Antibody Fv designs against a YkuS family protein

Target, a YkuS family protein from Bacillota (possibly a single domain of it): MERKIAVEDGLAPVKEFLRNKGYQVVGMQSGQQVDGAVVSGMDNNMMDIQNVVIDAPVVNARGKTPQDILQELESKWLH

Starting Fv: VH: DVQLQESGPSLVKPSQTLSLTCSVTGDSITRGQWSWIRKFPGNRLEYMGYVTIVGKTFYNPSLKSRISITRDTSKNQYYLDLNSVTTEDTATYYCANNGLEYWGQGTLVTVSA VL: DIVLTQSPATLSVTPGNSVSLSCRASQSVDMFVHWYQQKSHESPRLLIKASSTRMSGIPSRFSGSGSGTDFTLSINSVETEDFGMYFCQQELSNPETFGGGTKLEIK

This is the structural model for those sequences.
Amino acid sequence: MERKIAVEDGLAPVKEFLRNKGYQVVGMQSGQQVDGAVVSGMDNNMMDIQNVVIDAPVVNARGKTPQDILQELESKWLH
Amino acid sequence: DVQLQESGPSLVKPSQTLSLTCSVTGDSITRGQWSWIRKFPGNRLEYMGYVTIVGKTFYNPSLKSRISITRDTSKNQYYLDLNSVTTEDTATYYCANNGLEYWGQGTLVTVSA
Amino acid sequence: DIVLTQSPATLSVTPGNSVSLSCRASQSVDMFVHWYQQKSHESPRLLIKASSTRMSGIPSRFSGSGSGTDFTLSINSVETEDFGMYFCQQELSNPETFGGGTKLEIK
């Protein structure tokens, strides 16, 4: 089964990219366990994530292309 | 200071498998994503596919099951195999990091009987 | 596949003049278009990433703009070293695709 990634709702291009690459994409409020998460970076206060189950890497999308984001997720998955 | 260099045959017969090697220096291939791109006569570029940091592959659907991209981390090399080639696969083949900032010099492969 | 249409196919310019190269996508690619230069017998060189981000070492006379479907590469005061092919590429939809190129040549 492909990895599952939570993506903040305001990051539509990232969701589209990850889905096109075969990843499962869910919202931040889904309550599902995920293999990674992508946030907009407007959350310098960002840990208001009470509705997100995070035992997984979190990547800040600010200033990054969707390909950069995927590469960063993969790097974090190896470590 | 990443450098990439393609190697392999310059002539391949129709129906055979085209096999190319990309040798990477200046970084470990386990820390990047690595792509193959080709340029046809007439200046048309085609993104063929890439292999990710975790070894997952993504291929251009136009190449379907003909393409395979693999790695040998002990040699710091990655490979292109393209099965069942025709004359329409004649092109200059490039290896590149994914993000396409660092490219090899390119190698012309001609498919001809 | 997303088709990228570059225009004009050939652009003749006298050094010192400014030019704009167009790339139009068949559907929105947000800002995820990249621009490359390729000179004869060389590999492509990444100039602009994500519509407007100039890569390190690229002269400031190169700039990019656009989002959605319409993208522009601008070259202020073209220099003789700038002649060659220019390609755009989208990196949002699979497969990644390139435009057909614009040849920039001396007038």
């Amino acid at each position: 089964m492909e990895r599952k990634i939570a993506v903040e709702d305001g990051l539509a291009p990232v969701k589209e990219f990850l889905r096109n690459k075969g990843y499962q994409v869910v919202g931040m409020q889904s309550g599902q366990q995920v293999d990674g998460a992508v946030v907009s970076g407007m959350d310098n206060n960002m840990m208001d994530i009470q509705n997100v189950v995070i035992d997984a890497p979190v990547v800040n999308a600010r200033g990054k292309t969707p390909q950069d984001i995927l590469q960063e997720l993969e790097s974090k998955w190896l470590h | 200071d990443v450098q990439l260099q393609e190697s392999g045959p310059s002539l391949v017969k129709p129906s055979q498998t085209l096999s190319l090697t990309c040798s990477v220096t200046g970084d470990s291939i386990t820390r990047g994503q690595w792509s193959w791109i080709r340029k046809f006569p007439g200046n048309r570029l085609e993104y063929m596919g890439y292999v990710t940091i975790v070894g997952k592959t993504f291929y251009n659907p136009s190449l379907k099951s003909r393409i395979s991209i693999t790695r040998d981390t002990s040699k710091n090399q990655y490979y292109l195999d393209l099965n069942s080639v025709t004359t329409e696969d004649t092109a200059t083949y490039y290896c590149a990091n994914n993000g396409l900032e660092y490219w090899g010099q390119g190698t012309l492969v001609t498919v001809s009987a | 596949d997303i088709v990228l249409t570059q225009s004009p196919a050939t652009l003749s310019v006298t050094p010192g003049n400014s030019v704009s190269l167009s790339c139009r996508a068949s559907q929105s690619v947000d800002m995820f278009v990249h621009w490359y230069q390729q000179k004869s017998h060389e590999s492509p060189r990444l100039l602009i990433k994500a519509s407007s981000t100039r890569m390190s070492g690229i002269p400031s006379r190169f700039s990019g703009s656009g989002s959605g479907t319409d993208f522009t590469l601008s070259i202020n005061s073209v220099e003789t070293e700038d002649f060659g092919m220019y390609f755009c590429q989208q990196e949002l939809s699979n497969p990644e695709t390139f435009g057909g190129g614009t040849k920039l040549e001396i007038k």

The site was mostly helical and spanned two stretches of the target, P13 to Y23 and T65 to L78, along with E2 and R3. Binder residues carry H: (heavy chain) or L: (light chain), target residues have no prefix, and numbering is sequential along each chain. All structures and binding effects here were model predictions, not experimental findings. Each design was made from, and compared with, the best one so far, called the parent.

Design 1. The mutations were F to L at position L:32, K to R at L:49 and L to I at L:92. L:F32 (CDR-L1) had packed against P13, T65 and P66, and L:L92 (CDR-L3) against P13, E16 and F17. L:K49 (framework) had touched T65 and formed a salt bridge with D68. Predicted binding worsened sharply, and no reliable pose emerged. Although conservative, the changes may have spoiled the fit around P13 and T65.

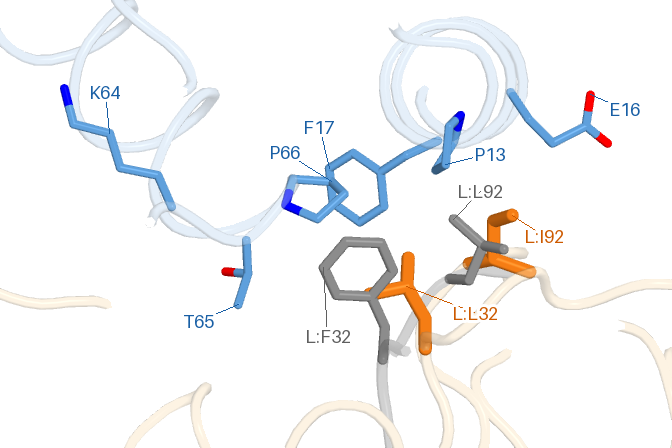
L:L92I and L:F32L near P13, F17 and P66, with old side chains gray, new ones orange and target residues blue. Here and below, any dashes link polar atoms that lie close in one sampled model; a bond that most other predictions lack is treated as absent in the text.

Design 2. F went to L at position H:58, and S to E at L:93. H:F58 (CDR-H2) had lain against K21 and Y23, while L:S93 (CDR-L3) grazed N20. Modelled binding was far worse than the parent's. The complex could not be placed with confidence, leaving the cause unclear.

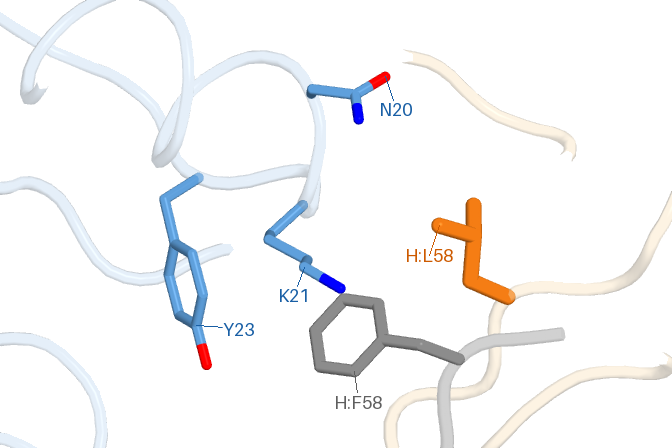
H:F58L with N20, K21 and Y23.

Design 3. This combined K to R at position H:56 with F to Y at H:58. Both CDR-H2 residues had faced K21 and Y23, the lysine only brushing them. The variant was predicted to be about as effective a binder as the parent, which was retained. H:R56 formed a salt bridge with E2, and H:Y58 packed on K21 while hydrogen bonding to its backbone and to Y23. These gains may have been offset by the loss of a backbone hydrogen bond from H:I53 to E74.

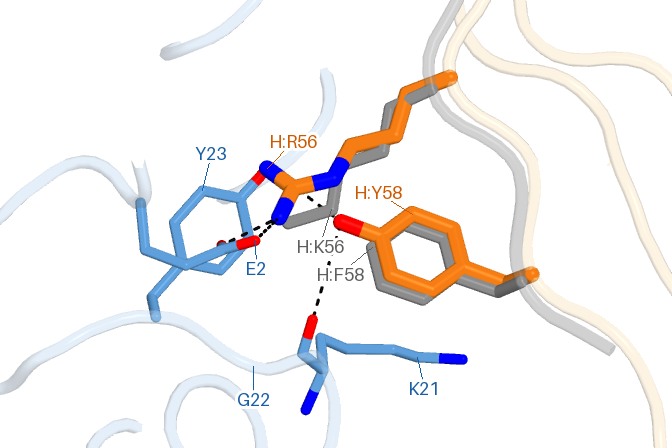
H:K56R and H:F58Y with E2, K21 and Y23.

Design 4. CDR-H2 received T to E at position H:52 and I to V at H:53. H:T52 had touched and hydrogen bonded to E74. H:I53 had packed along Q71, E74, S75 and L78, with a backbone hydrogen bond to E74. Computed affinity decreased greatly, with no dependable pose. Glutamate may have repelled E74, and the shorter valine may have covered less of the helix.

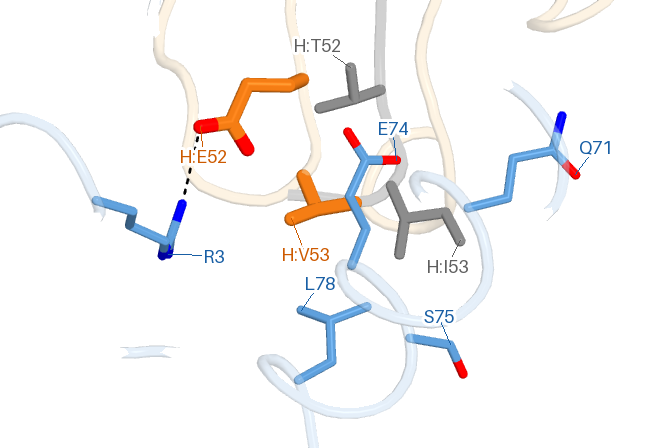
H:I53V and H:T52E with Q71, E74, S75 and L78.

Design 5. The mutations were N to Y at position H:98, K to L at L:49 and S to K at L:93. H:N98 (CDR-H3) had packed on and hydrogen bonded to Q67, L:K49 had paired with D68, and L:S93 had skimmed N20. Predicted binding was much lower, and the pose uncertain. Leucine could not have kept the D68 salt bridge, a plausible cost that was not tested alone.

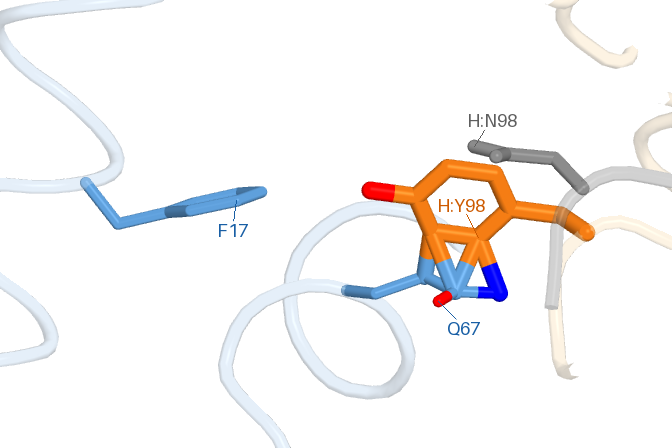
H:N98Y with F17 and Q67.

Design 6. F became R at position L:32, and E became N at L:91. The phenylalanine had covered P13, T65 and P66, and L:E91 (CDR-L3) had rested on Q67. The pair was predicted to leave the Fv binding far less tightly. No trustworthy complex resulted, but both replacements of L:F32 had removed a ring that probably suited the two prolines.

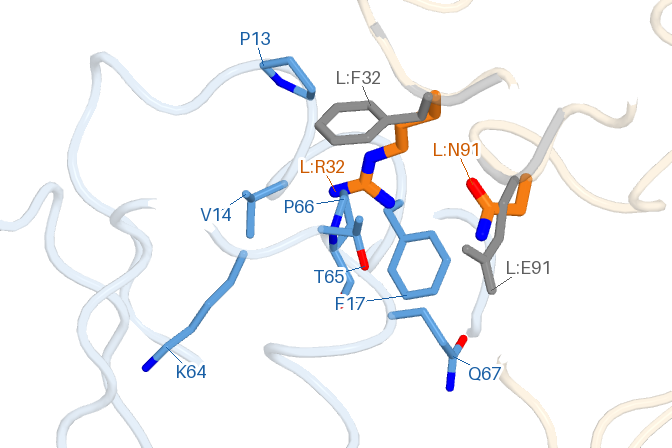
L:F32R and L:E91N laid onto the parent's pose, with P13, T65, P66 and Q67.

Design 7. This made K to S at position H:56, E to A at L:91 and N to E at L:94. H:K56 had lightly touched K21 and Y23, L:E91 had packed on Q67, and L:N94 (CDR-L3) had grazed N20 and K21. Binding worsened greatly in the model. Without a credible pose, no single mutation could be blamed.

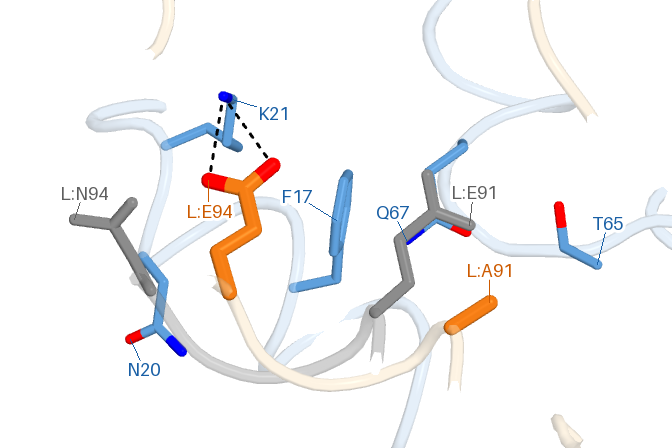
L:N94E and L:E91A with N20, K21 and Q67.

Design 8. T to V at position H:52 came with L to I at L:92. The threonine had hydrogen bonded to E74, and the leucine had sat against P13, E16 and F17. Predicted binding was far worse than that of the parent, and the docking unresolved. Valine would have put a nonpolar group beside E74 without freeing any room, while isoleucine's earlier branch may have fitted P13 poorly.

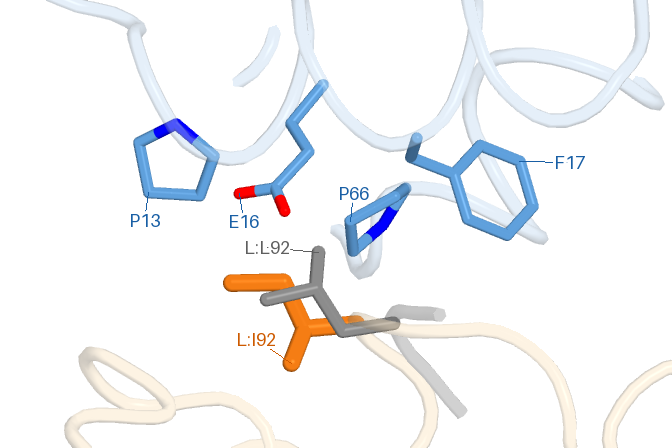
L:L92I with P13, E16 and F17.

Design 9. The mutations were T to N at position H:52, F to Q at H:58 and N to Y at L:94. The old residues had contacted E74, K21 and Y23, and (faintly) N20 and K21, respectively. The variant was modelled as a much weaker binder, with no settled pose. Added bulk at H:52 or L:94, or a polar group against the carbon chain of K21, might have been responsible.

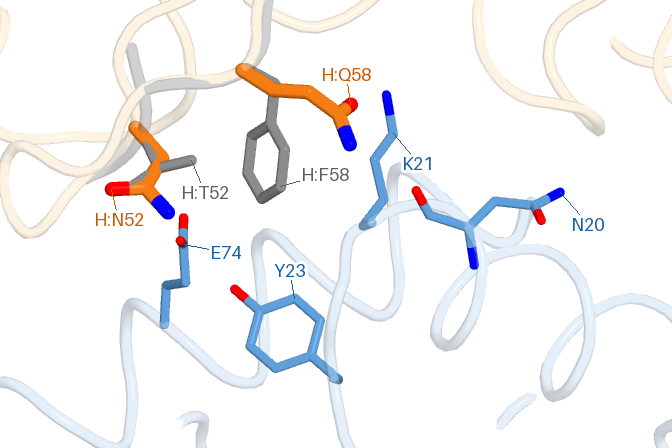
H:F58Q and H:T52N laid onto the parent's pose, with K21, Y23 and E74.

Design 10. K went to R at position H:56, and M to E at L:55. H:K56 had brushed K21 and Y23, and L:M55 (CDR-L2) had made no lasting target contact. Computed affinity roughly matched that of the parent, which stayed in place. H:R56 hydrogen bonded to Y23 and the K21 backbone, L:E55 remained out of contact, and H:Q33 lost its hydrogen bond to E74. Again, new bonds at this edge seemed to be traded for one elsewhere.

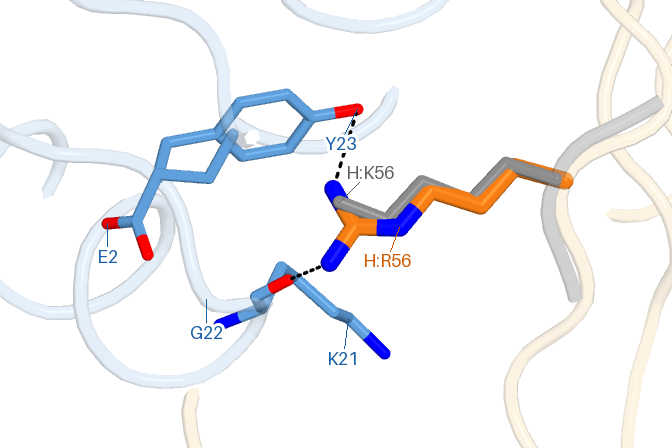
H:K56R with E2, K21 and Y23.

Design 11. This joined I to L at position H:53, K to S at H:56 and N to E at L:94. H:I53 had lined the helix from Q71 to L78, and the other two had made glancing contacts around K21. Predicted binding was far lower, and no convincing pose was found. Two mutations were shared with design 7, so the leucine was not necessarily the cause.

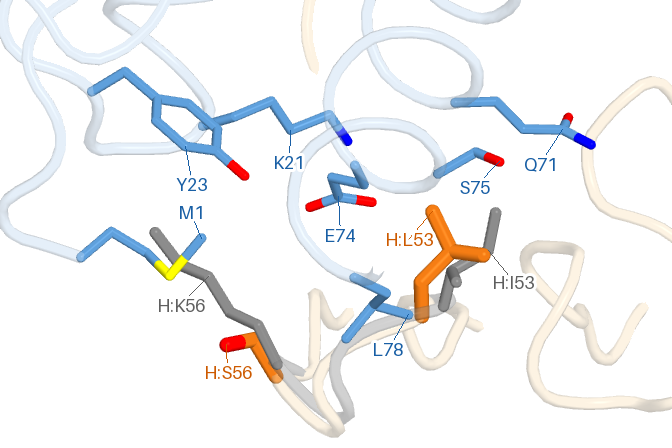
H:I53L and H:K56S with K21, Y23, E74 and L78.

Design 12. CDR-L3 received L to K at position L:92 and S to T at L:93. L:L92 had packed on P13, E16 and F17, with L:S93 just reaching N20. The changes were expected to leave the Fv binding much less tightly. The pose was unreliable, but lysine plausibly suited the nonpolar P13 and F17 poorly, even with E16 nearby.

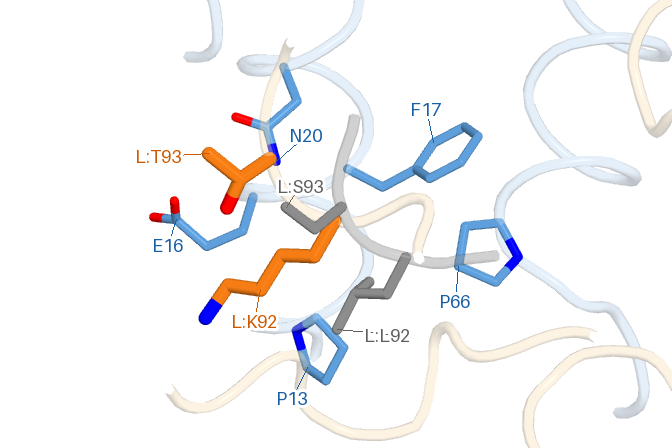
L:L92K and L:S93T with P13, E16, F17 and N20.

Design 13. The mutations were K to S at position H:56 and E to A at L:91, whose old side chains had grazed K21 and Y23 and packed on Q67, respectively. Modelled binding worsened steeply, without a well-defined complex. All three designs with H:S56 had fallen, whereas both with H:R56 had held, suggesting a role for a long, positive side chain near E2.

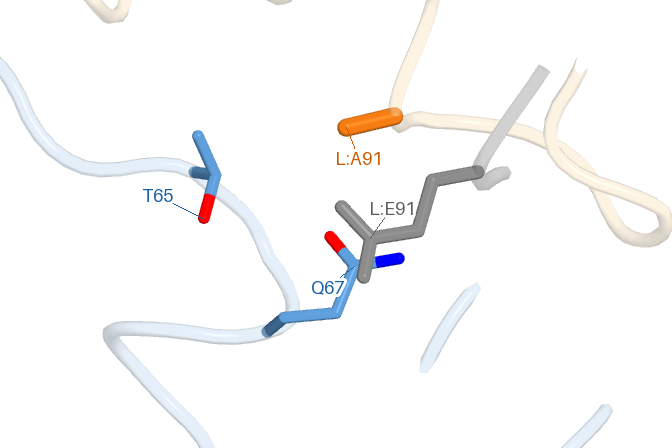
L:E91A with T65 and Q67.

Design 14. This made F to N at position H:58, A to N at L:50 and E to G at L:91. H:F58 had packed on K21 and Y23, L:A50 (CDR-L2) had skimmed T65, and L:E91 had contacted Q67. Predicted binding was far worse than the parent's. With the pose in doubt, lost nonpolar contact at K21 and a looser CDR-L3 were only possibilities.

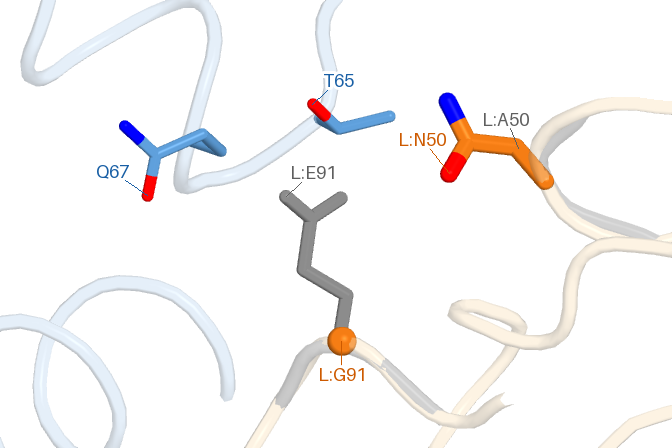
L:E91G and L:A50N laid onto the parent's pose, with T65 and Q67.

Design 15. V became A at position H:54, and L became R at L:92. H:V54 (CDR-H2) had lain against E74 and L78, and L:L92 against P13, E16 and F17. The variant was predicted to be a far weaker binder and could not be docked reliably. Nonpolar packing was probably reduced at both ends of the site.

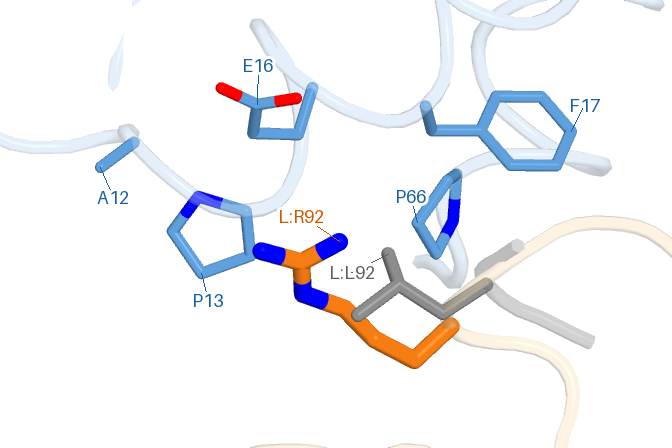
L:L92R with P13, E16 and F17.

Design 16. The mutations were T to G at position H:52 and N to T at L:94. H:T52 had packed on and hydrogen bonded to E74, while L:N94 had brushed N20 and K21. Computed affinity increased, and this design became the parent. H:G52 only grazed E74, and L:T94 kept the same light contacts. H:Q33 lost its hydrogen bond to Q67, and H:Y50 lost its hydrogen bond and packing with K21. The contacts did not explain the gain, though glycine may have let CDR-H2 settle where glutamate, valine and asparagine could not.

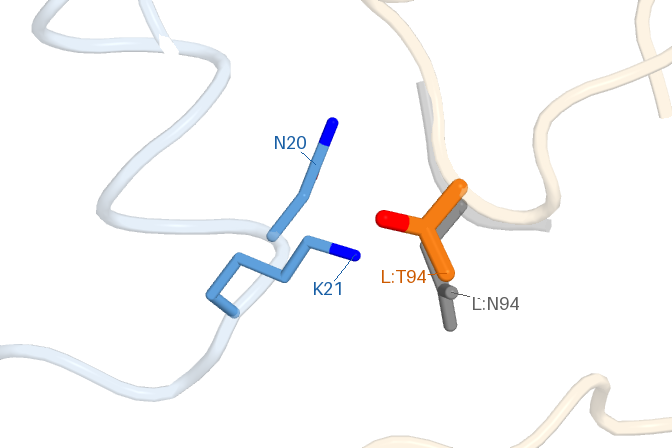
L:N94T with N20 and K21.

Design 17. This combined Q to M at position H:33, N to Y at H:98 and G to L at H:99. In the new parent, H:Q33 (CDR-H1) had packed on Q71 and hydrogen bonded to E74. In CDR-H3, H:N98 had only brushed Q67, and H:G99 had no stable contact. Predicted binding was higher, and all three mutations were carried forward. H:M33 packed on L70, Q71 and E74, H:Y98 on Q67, and H:L99 on Q67 and Q71. H:V54 exchanged packing on E74 for a backbone hydrogen bond, while H:I53 left Q71 and L:L92 left E16. Broader nonpolar coverage of the helix probably helped. H:Y98 had also appeared in design 5, so its effect may have depended on the accompanying residues.

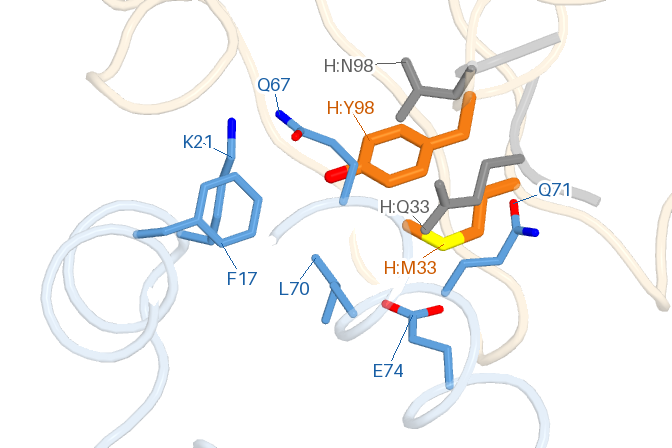
H:Q33M and H:N98Y with Q67, L70, Q71 and E74.

Design 18. F went to V at position H:58, and E to A at L:91. H:F58 had by then packed only on K21. L:E91 had packed on T65 and Q67, with a hydrogen bond to T65 and a backbone hydrogen bond to Q67. The pair was predicted to leave the Fv binding more tightly, and both were kept. H:V58 still touched K21, and L:A91 still touched Q67. New hydrogen bonds joined L:H34 to Q67 and L:T94 to K21, perhaps because the smaller side chains made room. The earlier setbacks with L:A91 had come on a different parent and always included H:S56.

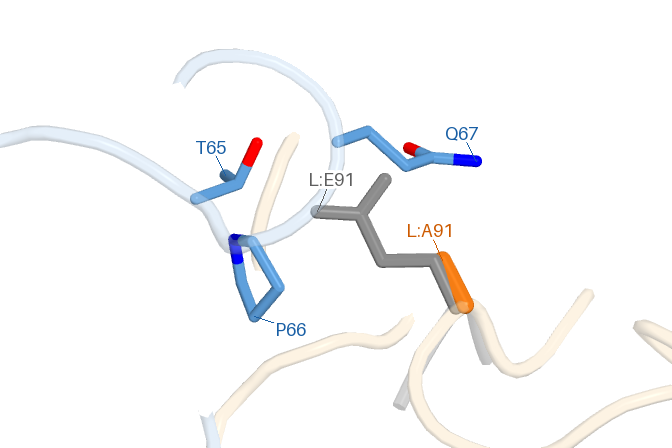
L:E91A with T65, P66 and Q67.

Design 18 was the best overall, with a confidently modelled interface and predicted binding far better than at the start. It carried M at H:33, G at H:52, V at H:58, Y at H:98, L at H:99, A at L:91 and T at L:94.

Final Fv: VH: DVQLQESGPSLVKPSQTLSLTCSVTGDSITRGMWSWIRKFPGNRLEYMGYVGIVGKTVYNPSLKSRISITRDTSKNQYYLDLNSVTTEDTATYYCANYLLEYWGQGTLVTVSA VL: DIVLTQSPATLSVTPGNSVSLSCRASQSVDMFVHWYQQKSHESPRLLIKASSTRMSGIPSRFSGSGSGTDFTLSINSVETEDFGMYFCQQALSTPETFGGGTKLEIK

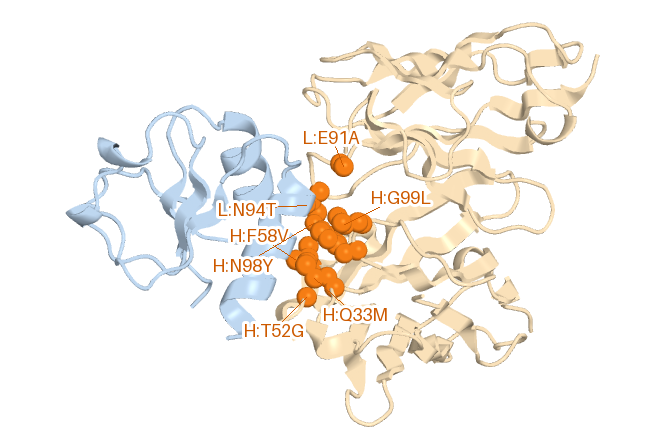
The final complex, with the target pale blue, the binder pale orange and side chains that differ from the start as orange spheres.

The predictions favored nonpolar coverage of the helix from Q67 to L78, although every mutation came in a group and individual preferences remained inferences. H:M33, H:Y98 and H:L99 covered the stretch from Q67 to E74, with a small L:A91 and a hydrogen-bonding L:H34 also meeting Q67. Beyond a glycine at H:52, the branched H:I53 and H:V54 packed on the far end of the helix and bonded to E74 through their backbones.

Around K21, the models favored packing from H:Y50 and H:V58, an acidic partner in L:E96, and small hydroxyl side chains at L:93 and L:94 for N20 and K21. They also favored positive charges at H:56 for E2 and at L:49 for D68, an aromatic L:F32 against T65 and P66, and leucine at L:92 against P13.

The changes to avoid, by the same predictions, were replacing L:F32, L:K49, L:L92 or H:I53, even conservatively, shortening H:56 to serine, putting an amide at H:58, and placing glutamate, valine or asparagine at H:52. Extra hydrogen bonds near Y23 brought no predicted gain.